The target, 7,8-dihydroneopterin aldolase, is an enzyme of folate biosynthesis. The site on it is chemically mixed: small hydrophobic patches on its helices lie among lysines, arginines and glutamates, and a polar loop runs alongside. A binder has to fill the greasy patches without burying charges that lack partners, and it has to match the charged rim residue by residue. The binder here is an antibody Fv whose heavy and light chains both touch the site. All structures and outcomes on this page are computed, with binding effects judged in silico from how a model rates the interface; nothing is measured.

Target sequence: MGTVALEGIEIFAYHGTSDEEQKIGNKFSIDVTIQTDFLEAARLDRLRDTVNYEVVYKVVVEVMSKPSRLLEHIAYNIIEGLRATYPNVESIEVSVSKFNPPVGGVCARSRITMKG

Starting Fv, the first parent sequence: VH: EVQLLESGGGLVQPGGSLRLSCAASGFTVSSYYMNWVRQAPGKGLEWVSSIRGIEGSTYYADSLKGRFTISRDNSKNTLYLQMNSLRAEDTAVYYCARWEYFRITIWGQGTLVTVSS VL: QSVLTQPPSASGTPGQRVTISCTGTSSIIGGNTVYSWYQQLPGTAPKLLIYGSNRRPSGVPNRFSGSKSGTSASLAISGLRSEDFADYYCGTTDLLLDIEVFGGGTRLEIK

Residue numbers count straight along each chain as shown, not by an antibody numbering scheme.

## Round 1

This round combines heavy-chain Y33→F/W99→R with light-chain G30→F. The set is predicted to be tolerated, level with the parent sequence, which stays in place. In the parent, heavy-chain Y33 hydrogen-bonds through its side chain to the backbone of target K58 and rests on target E62. F33 keeps only the E62 contact. W99 also lies against E62, and R99 replaces that with a salt bridge. Light-chain F30 reaches target L47, while neighboring I28 and G31 lose their backbone hydrogen bonds to R48 and D49. Gains and losses probably offset each other.

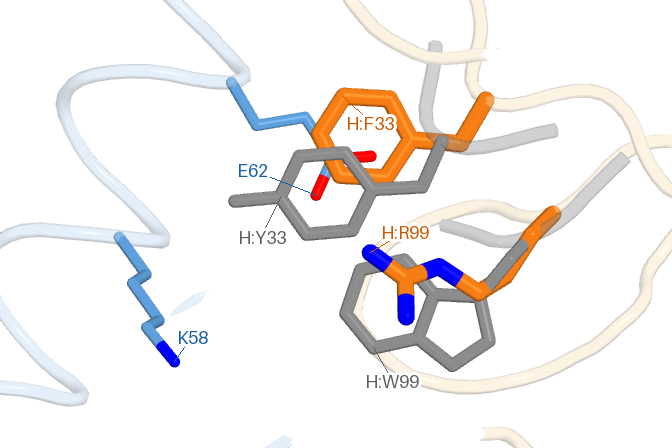
Heavy-chain Y33→F/W99→R beside target K58 and E62, with old side chains in gray, new ones in orange and the target in blue. Throughout, dashed lines are the polar contacts of just the one model drawn; the text follows the consensus of the predictions, so the two can differ.

## Round 2

The substitutions are heavy-chain I54→L and light-chain G31→K/L97→F. Together they come out even with the parent sequence in the prediction, and it is kept. Heavy-chain L54 covers target S65 just as I54 does. Light-chain K31 keeps the backbone hydrogen bond to target D49 and adds side-chain contact with it, a reasonable pairing of opposite charges. At position 97, either residue only grazes target R48. Light-chain R55 loses its salt bridge to target E80, which may cancel any benefit from the lysine.

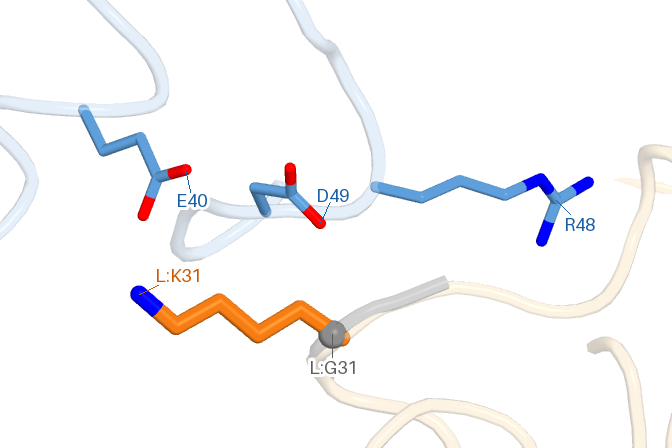
Light-chain G31→K near target E40, R48 and D49.

## Round 3

Two heavy-chain substitutions are made, S31→R/Y101→P. The pair is predicted to be severely damaging, so the parent sequence is unchanged. S31 hydrogen-bonds with target S65 through both backbone and side chain, and it touches K66. Y101 is the broad contact of the third heavy-chain loop, lying over target V59, E62, V63 and G81. The model cannot place the variant with confidence, so its new contacts are unreadable. Proline has no aromatic ring to cover that patch, and arginine brings positive charge near K66; either could contribute.

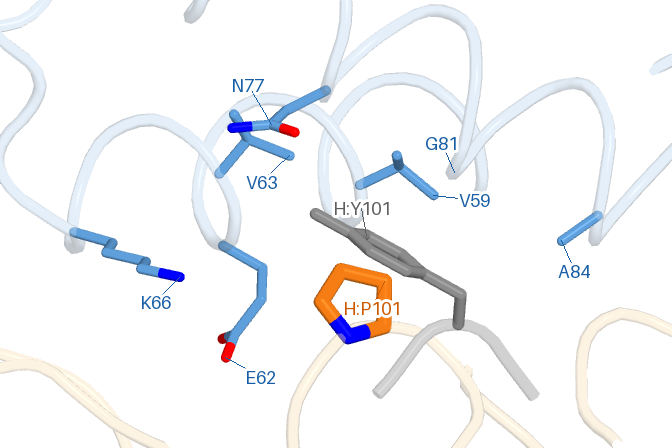
Heavy-chain Y101→P over target V59, E62, V63, K66, N77, G81 and A84.

## Round 4

Heavy-chain Y32→F/Y101→V joins light-chain D98→T. The trio comes out far behind in the prediction, and the parent sequence remains. Y32 sits against target K66, Y101 covers the patch around V59 and V63, and light-chain D98 forms a salt bridge with target K58. Again the variant has no reliable placement. Valine is much smaller than tyrosine, and threonine cannot supply the negative charge that K58 meets in the parent. The round does not say which loss matters most.

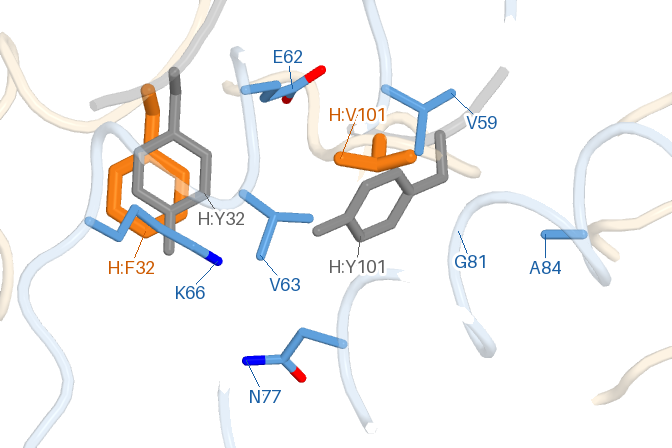
Heavy-chain Y32→F/Y101→V near target V59, E62, V63, K66, N77, G81 and A84.

## Round 5

The heavy chain takes E100→Q/Y101→F. The prediction puts this pair on a par with the parent sequence, which is not replaced. Residue 100 hardly meets target E62 in either form. F101 still covers E62, V63 and G81, though it loses V59, and nearby S31 and Y33 give up contacts with K66 and E62. The phenyl ring retains most of the tyrosine's coverage, which suggests that the hydroxyl is not essential here.

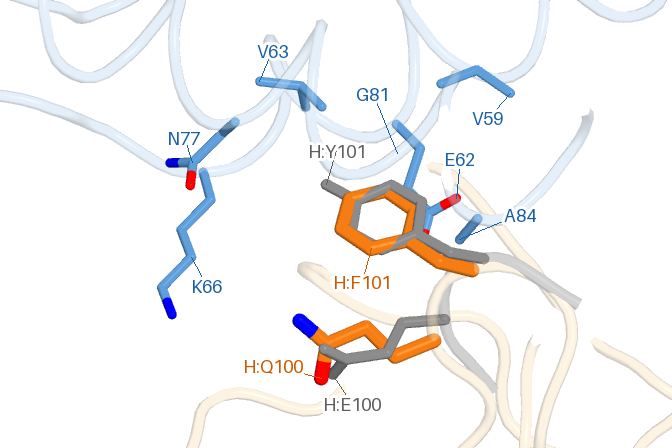
Heavy-chain E100→Q/Y101→F near target V59, E62, V63, K66, N77, G81 and A84.

## Round 6

Both substitutions fall in the first light-chain loop, S27→Y/G30→E. They are predicted to be badly damaging, and the parent sequence carries on. In the parent, S27 and G30 are small residues at the edge of the interface, lightly touching target R48, with G30 also near D49. The variant's pose is too uncertain to show what replaces those contacts. One possible problem is the glutamate's negative charge close to D49, although R48 could attract it; the tyrosine's bulk is not tested separately.

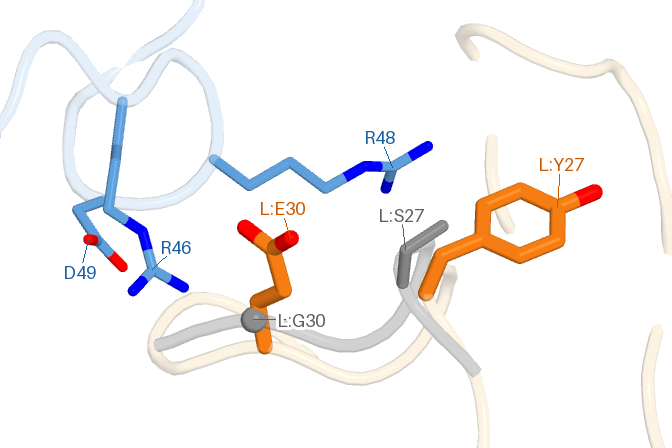
Light-chain S27→Y/G30→E beside target R46, R48 and D49.

## Round 7

Heavy-chain S31→T is combined with light-chain N32→L/L96→I. This set comes out behind in the prediction, clearly though not drastically, and the parent sequence holds. Light-chain N32 hydrogen-bonds to target R48 and T50 and touches D49 and Y86, while L96 fills a pocket lined by L47, N52, E54 and V55. The model is unsure where the variant sits. Leucine cannot make the asparagine's side-chain hydrogen bond, which may contribute, but three changes at once leave the cause open.

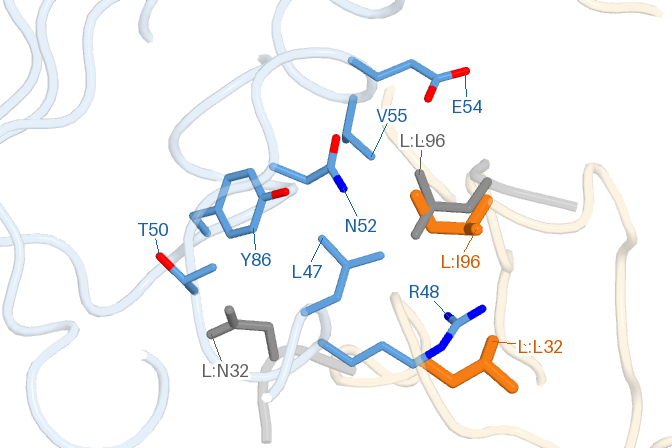
Light-chain N32→L/L96→I, laid onto the earlier pose, near target L47, R48, T50, N52, E54, V55 and Y86.

## Round 8

Here heavy-chain S31→G is paired with light-chain G31→R. The two are predicted to be tolerated, with no real difference from the parent sequence, which stays. Heavy-chain G31 loses the serine's side-chain hydrogen bond but keeps a backbone one to target S65 and gains another to K66. Light-chain R31 gives up the backbone hydrogen bond to D49 and forms a salt bridge with target E40. The backbone appears able to do much of the work at heavy-chain 31.

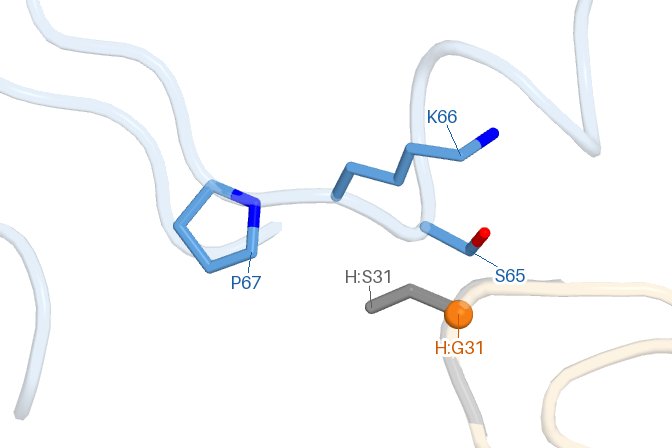
Heavy-chain S31→G beside target S65, K66 and P67.

## Round 9

The substitutions are heavy-chain Y101→F/F102→V and light-chain L96→I. Together they come out far ahead in the prediction and become the new parent sequence. F101 keeps every target contact of the tyrosine: V59, E62, V63 and G81. V102 trades V55 for A84 while holding T85, and light-chain I96 moves from the N52, E54 and V55 side toward L47 and R48. The smaller valine may suit the small residues A84 and T85 better. The gain belongs to the trio, since no variant separates its members.

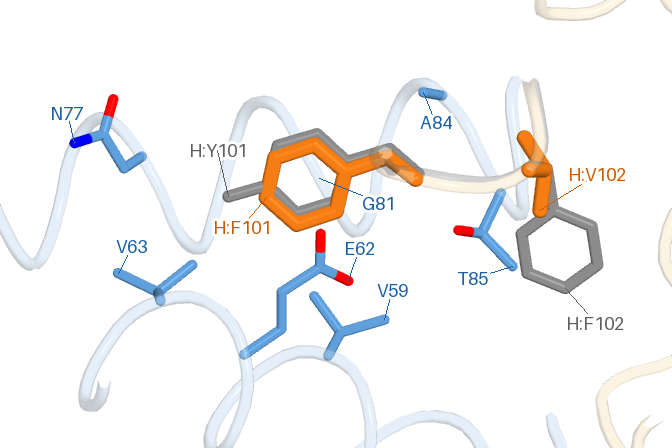
Heavy-chain Y101→F/F102→V near target V59, E62, V63, N77, G81, A84 and T85.

## Round 10

Heavy-chain G53→L is made with light-chain V34→A. The pair is predicted to be advantageous, by a plain margin, and is carried forward as the parent sequence. G53 has no steady target contact, whereas L53 lies on target V61 and E62, adding hydrophobic surface. Light-chain A34 keeps P87 and also meets T85. Light-chain R55 now rests on target R83 despite their like charges. The two substitutions are not tested apart.

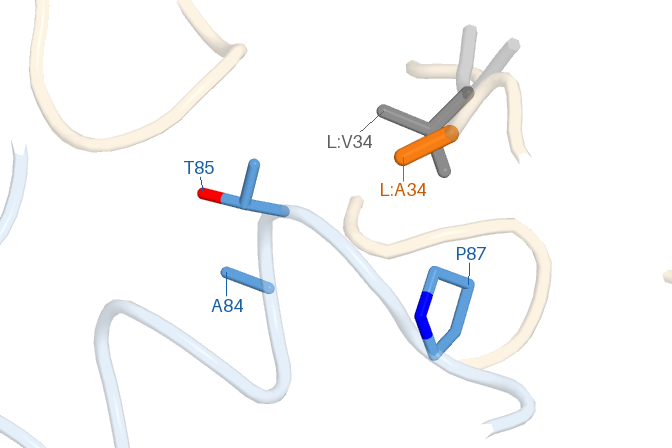
Light-chain V34→A beside target A84, T85 and P87.

## Round 11

Heavy-chain S31→G returns, this time with light-chain N32→L. The prediction shows no meaningful change, so the parent sequence is retained. G31 keeps a backbone hydrogen bond to target K66 but loses the one to S65. Light-chain L32 gives up side-chain hydrogen bonds to the backbone of D49 and T50, and instead packs against D49, T50, V51 and Y86. Added hydrophobic contact probably makes up for the lost polar ones.

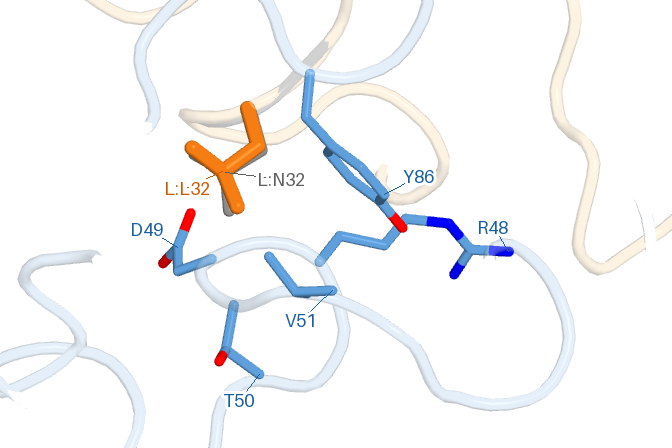
Light-chain N32→L near target R48, D49, T50, V51 and Y86.

## Round 12

Heavy-chain L53→T is tried with light-chain G30→P/D94→T. The trio is predicted to be heavily damaging, and the parent sequence stands. T53 only brushes target V61 and E62, where L53 is firmly seated. Light-chain T94 loses the salt bridge that D94 makes with target R48, and the first light-chain loop sheds contacts with R48 and D49. Losing both a hydrophobic contact and a charge pair plausibly explains the drop, though their shares are unknown.

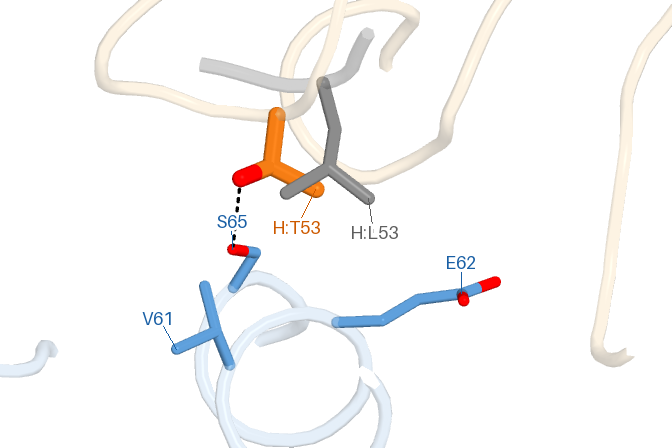
Heavy-chain L53→T beside target V61, E62 and S65.

## Round 13

Heavy-chain V102→F is joined by light-chain A34→P. This pair lands far behind the parent sequence in the prediction and is dropped. F102 touches more of the target than V102 does, adding V55 and K58 to T85. Light-chain P34 loses P87, and contacts made elsewhere by heavy-chain W99 and light-chain I28 disappear. Extra contact at one position evidently does not guarantee a better predicted interface, and which substitution does the harm is unresolved.

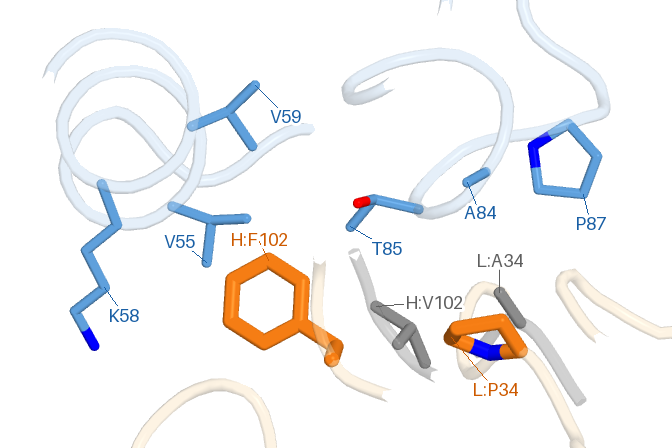
Heavy-chain V102→F and light-chain A34→P near target V55, K58, V59, A84, T85 and P87.

## Round 14

The edits are heavy-chain Y32→F and light-chain L95→Y. They come out behind in the prediction, by a plain margin, leaving the parent sequence as it is. F32 still rests on target K66. Light-chain Y95 keeps V55 and the backbone hydrogen bond to K58, and adds contact with K58 and T85. On contacts alone the variant looks no poorer, so they do not explain the result.

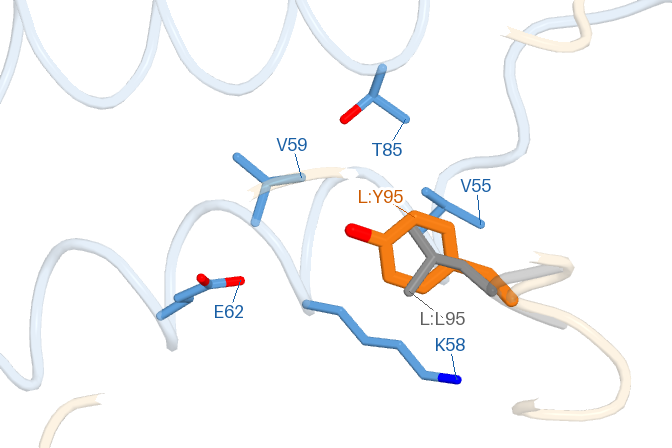
Light-chain L95→Y near target V55, K58, V59, E62 and T85.

## Round 15

Heavy-chain R52→S accompanies light-chain S27→Y. The pair is predicted to be damaging, though not among the steepest falls, and the parent sequence is kept. R52 lies along target K58 even though both are positive; S52 has no steady target contact. Light-chain Y27 merely skims R48, as S27 does. Losing the long arginine side chain may cost more than relieving the like charges returns, but the tyrosine could also contribute.

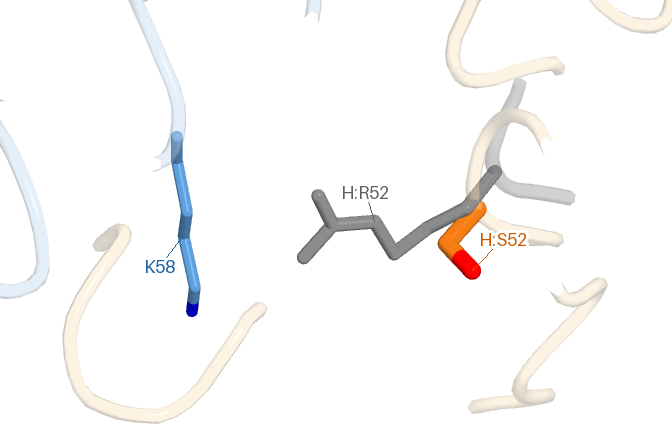
Heavy-chain R52→S beside target K58.

## The best sequence and what the site wants

The best design is the parent sequence set in round 10. It differs from the start by heavy-chain G53→L/Y101→F/F102→V and light-chain V34→A/L96→I, and is predicted to be far stronger than the starting Fv.

Final Fv: VH: EVQLLESGGGLVQPGGSLRLSCAASGFTVSSYYMNWVRQAPGKGLEWVSSIRLIEGSTYYADSLKGRFTISRDNSKNTLYLQMNSLRAEDTAVYYCARWEFVRITIWGQGTLVTVSS VL: QSVLTQPPSASGTPGQRVTISCTGTSSIIGGNTAYSWYQQLPGTAPKLLIYGSNRRPSGVPNRFSGSKSGTSASLAISGLRSEDFADYYCGTTDLILDIEVFGGGTRLEIK

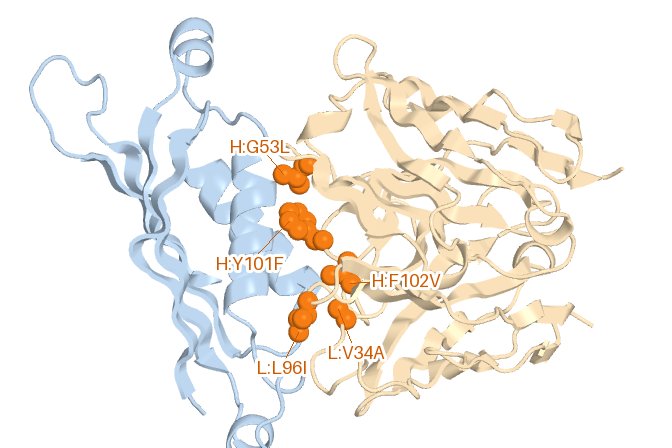
The whole final complex, with the target in pale blue, the binder in pale orange and the side chains that differ from the start as orange spheres.

The predictions favor a large aromatic residue at heavy-chain 101, over target V59, E62, V63 and G81. Tyrosine and phenylalanine both serve, while the sets containing proline or valine fall far behind. Next to it, valine at 102 belongs to the best design; returning to phenylalanine alongside light-chain A34→P is costly. Leucine at heavy-chain 53 suits V61 and E62, and the set that swaps it for threonine does badly.

On the light chain, acids at 94 and 98 pair with target R48 and K58, and are best kept, since both sets that remove one fare much worse. Small residues look safest at 27 and 34, and glutamate or proline at 30 is a risk, though phenylalanine there is tolerated. Isoleucine at 96 appears in both a losing and a winning set, so it depends on its company.

Other positions are more forgiving. Glycine works at heavy-chain 31, and lysine or arginine at light-chain 31, near acidic D49 and E40. Heavy-chain R52 is worth keeping despite its like charge to K58. Most of these lessons come from combined substitutions, so they are leanings to test one at a time, not rules.